# Side-chain changes in a minibinder against a bacterial response regulatory domain-containing protein

Target, a bacterial response regulatory domain-containing protein: MASTNSPYLLVVEDSDEDFEALNRVLGRHCEIEVPLRRCYDGDEALDFLYHKGDYAETETIGPPSLILLDLNMPGSNGREVLQQLKQDEQLRVIPVVVFTTSSNPKDIETCYRHGANSYLIKPMKVQQLKSSVCQLLNYWFGVTTLPETALSATALKRSA

Starting minibinder: RRYRRVHTFFRLEELIDFLLDDDDVFFIYDSDDDDGNSYYYRYRGRLYLVHREDDYYYVYLVV

The two are predicted to dock like this:
């Protein structure tokens, strides 16, 4: 039986090394397994979420359950992406976790003011990276109740 | 700076598995290296440079 509304994590990250580290930790070191989708910058993320540009034919893909957003991307401003998402009546319900190297207090405050659900500074040490990523997944996918992402009518029959 | 090559990887996945295999590896995200193909980490007090050239990842001990 196929689920049409399977939860997934959208990762907005321009560094191949940083993304692959996250991907490998998720796949090999965490107990919760969540499918990933990657966008390389803010413009791609917005195109994906609005089904525009290269993503115009993806309307059957529901919104992500959680967005993991890096601020440090060339040519693209993660703060603008966050602001635009949280101003959109339909997209604002998607939790956004900022996951970035920036420890700048102004970045932290600005992101929370724009509606970030949390702000996580990328750990430098591998031990802490594994722990932080797995705790993040456990909290958002194992502990919290997330909004049900739509495909209308269909596959998520409540089997109570 | 002097460099001694200590590893070569053909895939990013192999490099990342190597780095993640040891909890005491430290990634250095804020590098002053401007070539865009270099990535530093520390391990046991030593500094290492990962340099991407074509589809290979070369790991050097910085001496």

All structures and binding outcomes here were predicted from models of the complex, not measured.

## The binder's loop and second strand

The first step changed the binder from E to R at position 13, F to Y at position 26 and Y to Q at position 29. E13 had lain against the target's like-charged E20, and F26 against its M124 and K125. Y29 had touched target D18, T101 and K122 through M124, hydrogen bonding to the P123 backbone. The variant ranked far worse than the parent sequence, the best design up to that point. No reliable pose emerged; losing the well-connected Y29 ring was one plausible cause.

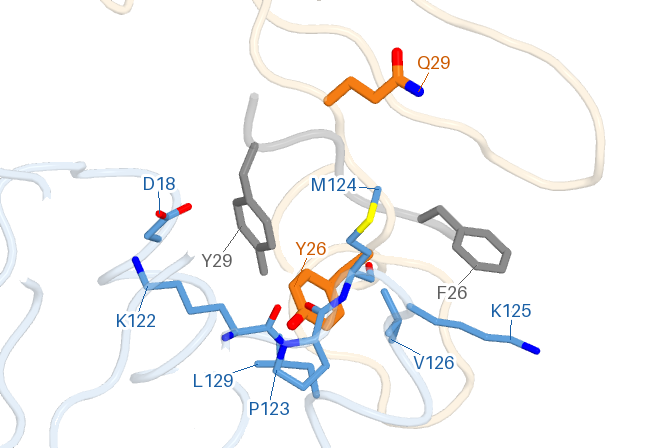
Y to Q at position 29 and F to Y at position 26, overlaid on the earlier pose near target D18 and K122 through V126, with old side chains gray, new ones orange and target residues blue. Only one of the repeated predictions is pictured each time, with dashes for its possible hydrogen bonds; some don't hold up in repeat predictions, and the text doesn't count them.

Next came D to G at position 22, F to K at position 26 and Y to T at position 39. The old residues had grazed target V126, rested on M124 and K125, and packed against E17, respectively. Predicted affinity decreased sharply. The complex could not be modeled with confidence, though lysine might have been repelled by target K125.

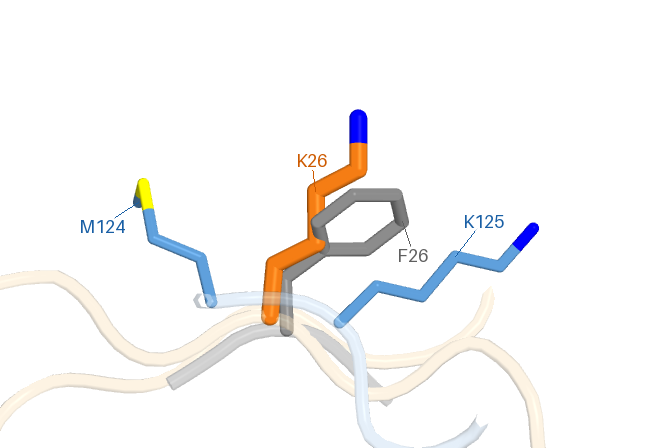
F to K at position 26, overlaid on the earlier pose beside target M124 and K125.

Step 3 introduced L to I at position 19, Y to F at position 39 and L to M at position 49. L19 had brushed target V126, Y39 had packed against E17, and L49 had no lasting partner. The combination was predicted to be advantageous and became the parent sequence. Those contacts persisted, while binder F27 gained target A21 and binder L12 lost target E17. A subtle reseating may have helped, but no single mutation could be credited.

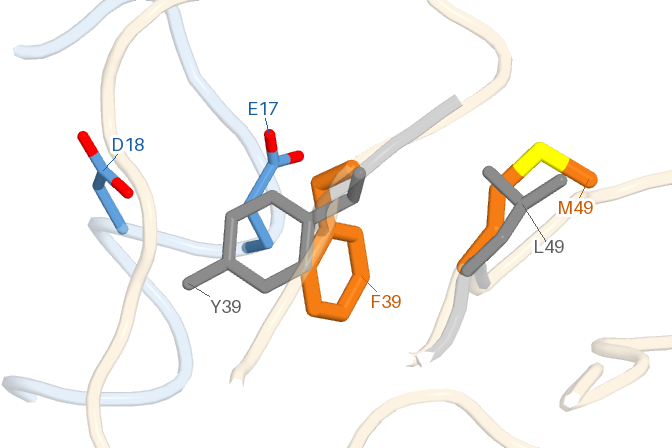
Y to F at position 39 and L to M at position 49, with target E17 and D18.

## The binder's helix and adjoining loop

Step 4 made helical mutations: I to F at position 16, I to L at position 19 and L to W at position 20. I16 had packed against target E20, A21 and R24, and I19 had skimmed V126. L20 had met R24, V25 and V126, with a backbone hydrogen bond to K130. The variant ranked much lower. Its placement was uncertain, possibly because the large rings crowded the target's helix.

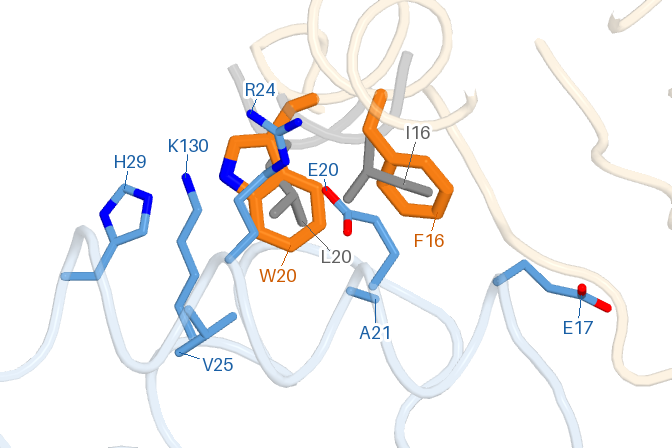
L to W at position 20 and I to F at position 16, near target A21, R24 and V25.

In step 5, the mutations were D to W at position 17, D to W at position 24 and F to Y at position 39. D17 had formed salt bridges with target R24 and R28, D24 had paired with K125, and F39 had touched E17. These changes were predicted to be severely damaging. No dependable pose was found, perhaps because tryptophan could not replace the charge pairing.

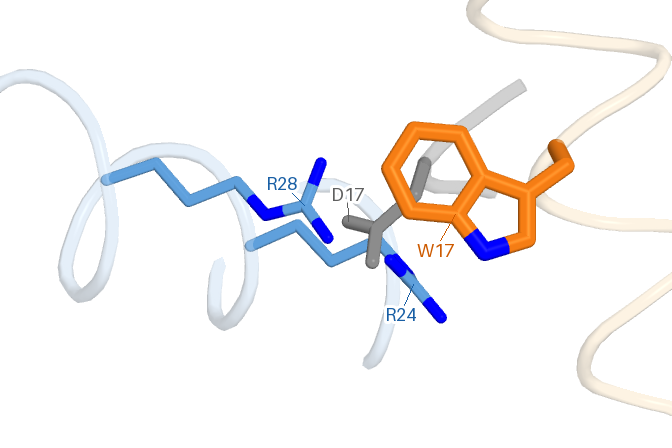
D to W at position 17, beside target R24 and R28.

Step 6 combined L to M at position 20, D to S at position 22 and F to L at position 26. L20 had bridged target R24, V25 and V126, D22 had grazed V126, and F26 had covered M124 and K125. Predicted affinity decreased greatly. M20 traded target V25 for A21, while S22 and L26 kept the old contacts. Binder D23 lost its backbone bond to target Q127, and binder E13 and D17 lost packing on the target's arginines, suggesting a shifted helix and loop.

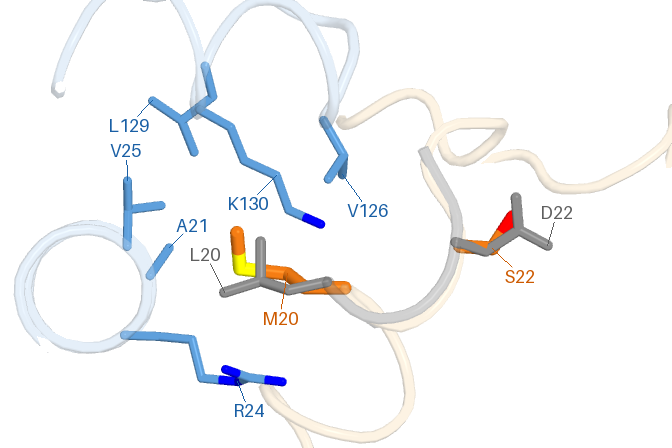
L to M at position 20 and D to S at position 22, near target A21, R24, V25 and V126.

Step 7 brought L to F at position 12, F to Y at position 26 and F to Q at position 39. L12 had rested on target D16 and E20, F26 on M124 and K125, and F39 on E17. This design ranked far worse. F12 additionally reached E17 and Y26 kept the old partners, but Q39 made no sustained contact, and binder F27 left target A21. Position 39 may have needed a ring to hold its patch.

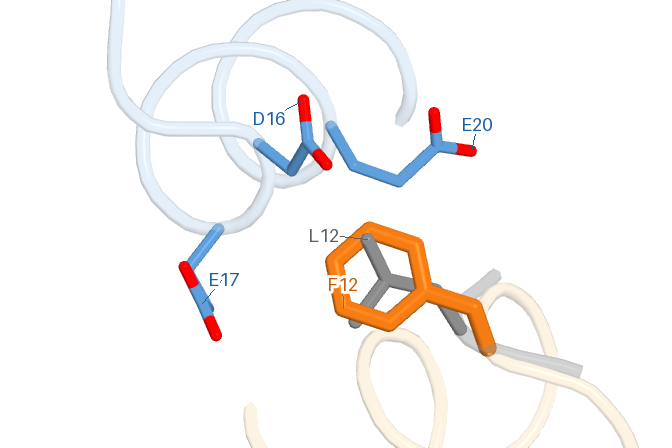
L to F at position 12, beside target D16, E17 and E20.

## The loop along target residues 124 to 126

Step 8 comprised D to N at position 22, V to A at position 25 and F to E at position 26. D22 had lightly touched target V126, V25 had packed on it and bonded to its backbone, and F26 had lain over M124 and K125. Predicted affinity increased, and the mutations were carried forward. A25 kept the backbone bond without the packing, and E26 retained both partners, although binder D24 lost its salt bridge to target K125. Glutamate may have suited that nearby positive charge, but its effect was not isolated.

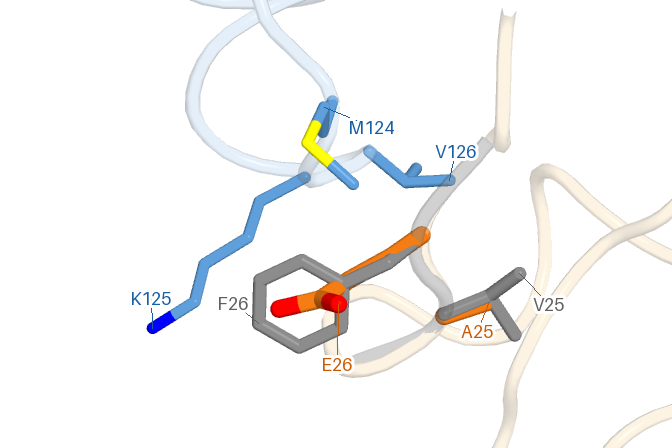
V to A at position 25 and F to E at position 26, along target M124, K125 and V126.

## The binder's scaffold

Step 9 introduced L to V at position 15 in the helix, S to M at position 31 in the loop and Y to D at position 43 in the second strand. None of the old residues had steadily touched the target. The variant ranked higher and became the parent sequence. The new residues also stayed clear, and binder Y29 lost its packing on target D18, so the contacts did not explain the gain.

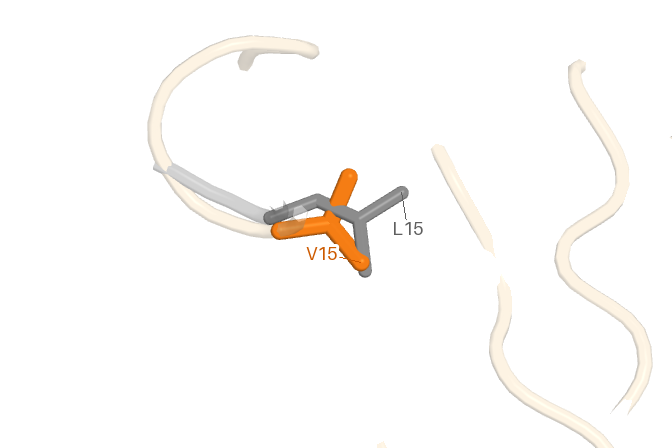
L to V at position 15, with no target residue near enough to be drawn.

## The aromatic residues and their neighbors

Step 10 made the mutations D to R at position 24, F to L at position 27 and F to L at position 39. D24 had grazed target K125 and F39 had touched E17. F27 had packed on A21, V126 and L129 and bonded to the M124 backbone. The set was predicted to be highly damaging. L39 still met E17 and R24 of the binder had no regular partner, while L27 contacted only M124. Leucine probably fell short of the hydrophobic patch that the ring had filled.

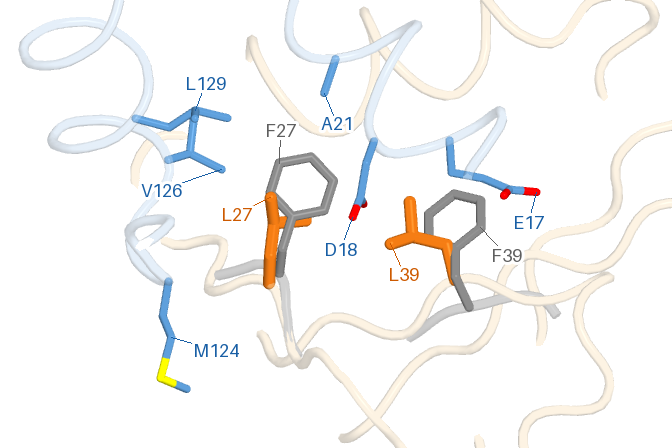
F to L at positions 27 and 39, near target E17, A21, M124, V126 and L129.

In step 11 came L to D at position 20, D to Y at position 24 and A to E at position 25. L20 had packed on target R24, V25 and V126, D24 had brushed K125, and A25 had bonded to the V126 backbone. The design ranked far below the parent sequence. It yielded no trustworthy pose; placing carboxylates against the target's valines was probably costly.

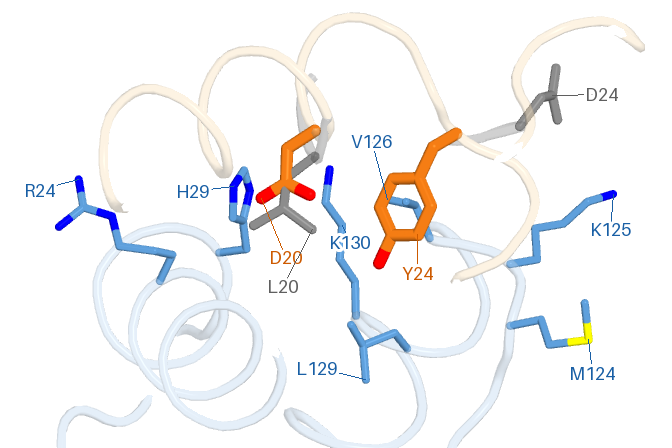
L to D at position 20 and D to Y at position 24, overlaid on the earlier pose near target R24, K125 and V126.

Step 12 combined L to V at position 12 with F to Y at positions 27 and 39. L12 had touched target D16 and E20, F27 the patch of A21, V126 and L129, and F39 target E17. Predicted affinity decreased steeply. V12 exchanged D16 for E17 and Y39 stayed on E17, but Y27 kept only the backbone bond to M124. The nonpolar patch seemingly could not accommodate a hydroxyl.

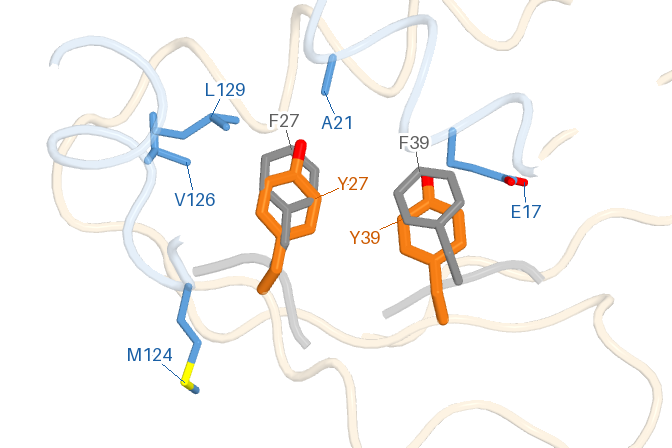
F to Y at positions 27 and 39, near target E17, A21, V126 and L129.

Step 13 introduced L to Y at position 20, I to L at position 28 and Y to H at position 29. L20 had sat on target R24, V25 and V126, I28 had skimmed M124, and Y29 had spanned T101 and K122 through M124. The variant ranked much worse. Y20 added A21 and L129, apparently displacing binder F27 from A21, and L28 changed little. H29 retained only T101 and lost the P123 hydrogen bond, so the wider packing at position 20 may have come at too high a price.

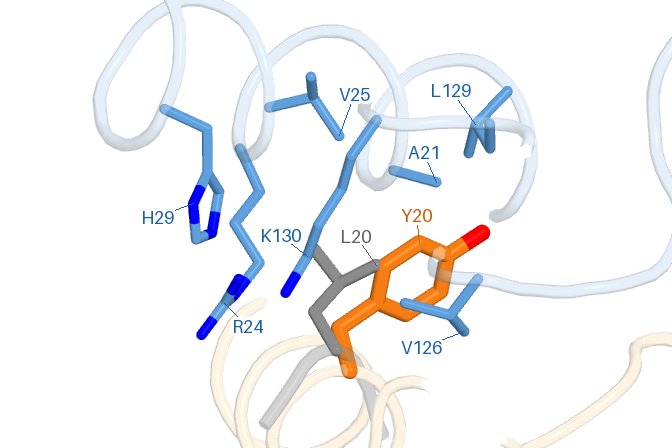
L to Y at position 20, among target A21, R24, V25, V126 and L129.

The mutations of step 14 were D to A at position 24, Y to F at position 29 and F to Y at position 39. D24 had grazed target K125, Y29 had hydrogen bonded to P123, and F39 had rested on E17. Together they were predicted to be strongly damaging. A24 lost contact, and Y39 gained a hydrogen bond to target D18. F29 packed on D18, T101 and K122 but left P123 and M124, suggesting that the tyrosine hydroxyl had anchored the ring.

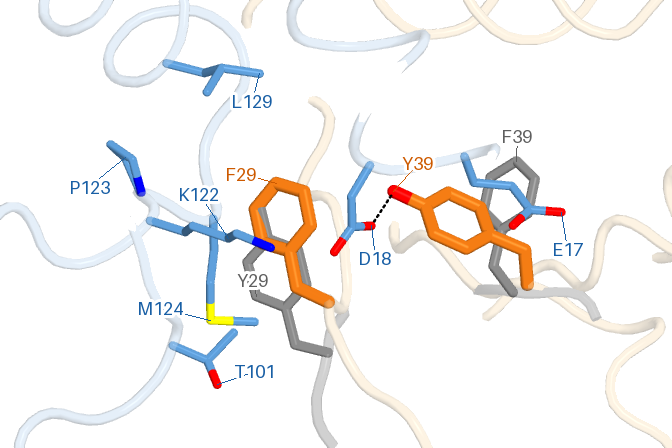
Y to F at position 29 and F to Y at position 39, near target E17, D18, T101, K122 and P123.

Step 15 brought L to H at position 12, L to W at position 20 and Y to Q at position 29. L12 had met target D16 and E20, L20 had met R24, V25 and V126, and Y29 had covered T101 and K122 through M124. The design ranked far lower. As in the earlier variants carrying W20 or Q29, the pose was unresolved; crowding and loss of the tyrosine could both have contributed.

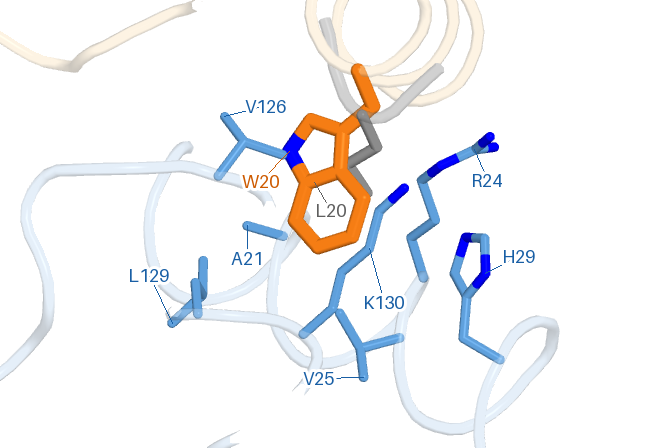
L to W at position 20, near target A21, R24, V25 and V126.

Step 16 changed R to S at position 1, Y to P at position 29 and D to E at position 30. Only Y29 had held the target steadily, around T101 and P123. Predicted affinity decreased drastically. No convincing complex was obtained, probably because proline lacked tyrosine's reach and hydroxyl and constrained the loop.

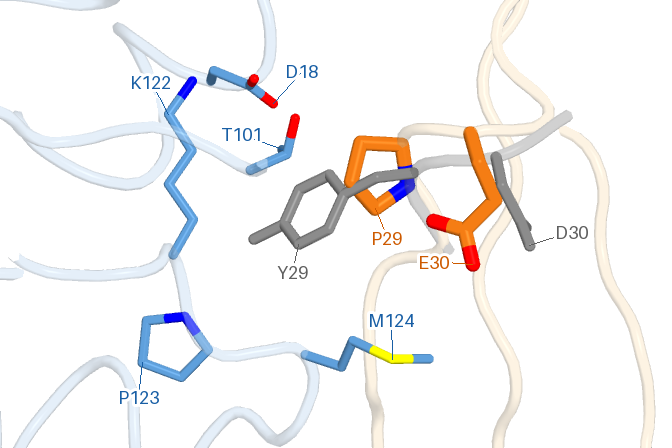
Y to P at position 29 and D to E at position 30, overlaid on the earlier pose near target T101, K122 and P123.

Step 17 combined D to H at position 17, D to S at position 24 and Y to D at position 29. D17 had paired with target R24 and R28, D24 had brushed K125, and Y29 had packed on and bonded to P123. The variant ranked far worse. Its pose was indeterminate, plausibly because the salt bridges and the aromatic anchor were removed together.

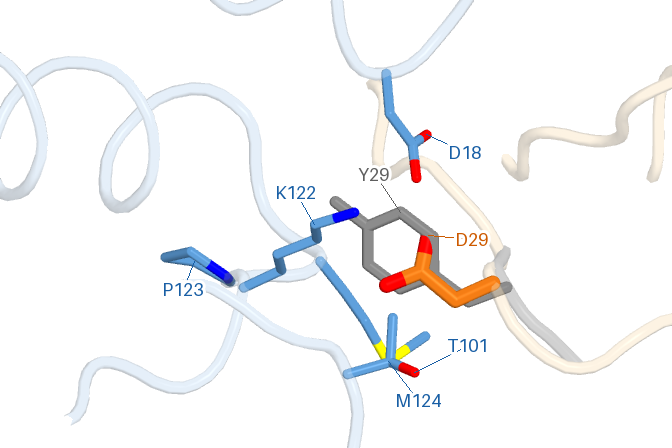
Y to D at position 29, overlaid on the earlier pose near target T101, K122, P123 and M124.

## The interface as a whole

The best design carried the mutations of steps 3, 8 and 9, ranked far higher than the starting sequence and had a confidently modeled interface.

Its sequence was: RRYRRVHTFFRLEEVIDFILDNDDAEFIYDMDDDDGNSFYYRDRGRLYMVHREDDYYYVYLVV

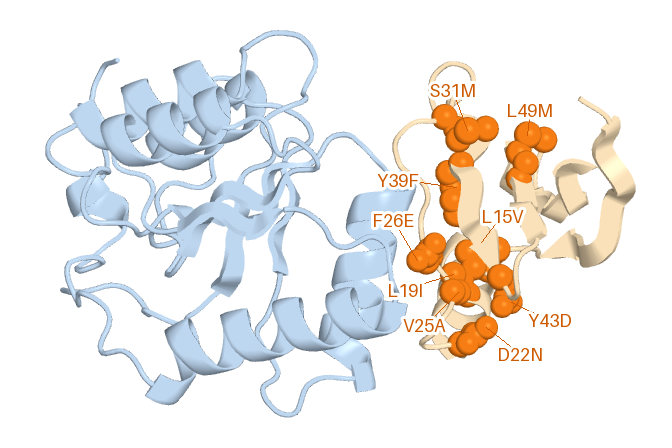
The whole final complex, with the target pale blue, the binder pale orange and side chains that differ from the start as orange spheres.

Because mutations always came in groups, preferences at single positions remained inferences. In the binder's helix, the predictions favored aliphatic L12, I16 and L20 against the target surface from D16 to V25, with L20 also reaching V126. They also favored acidic D17 opposite target R24 and R28.

In the binder's loop, the backbones of D23, A25 and F27 bonded to target Q127, V126 and M124, and D23 paired with K130. A small residue at position 25 and an acidic one at 26, beside target K125, fitted this arrangement. The predictions favored phenylalanine at 27 for the nonpolar patch of target A21, V126 and L129, and tyrosine at 29 for packing and hydrogen bonding at P123. Phenylalanine at 39 covered target E17, although tyrosine also made that contact.

The changes to avoid, by these predictions, were bulky rings at binder positions 12, 16 and 20, charge or methionine at 20, loss of the acid at 17, and replacement of F27 or Y29, even by their closest aromatic relatives.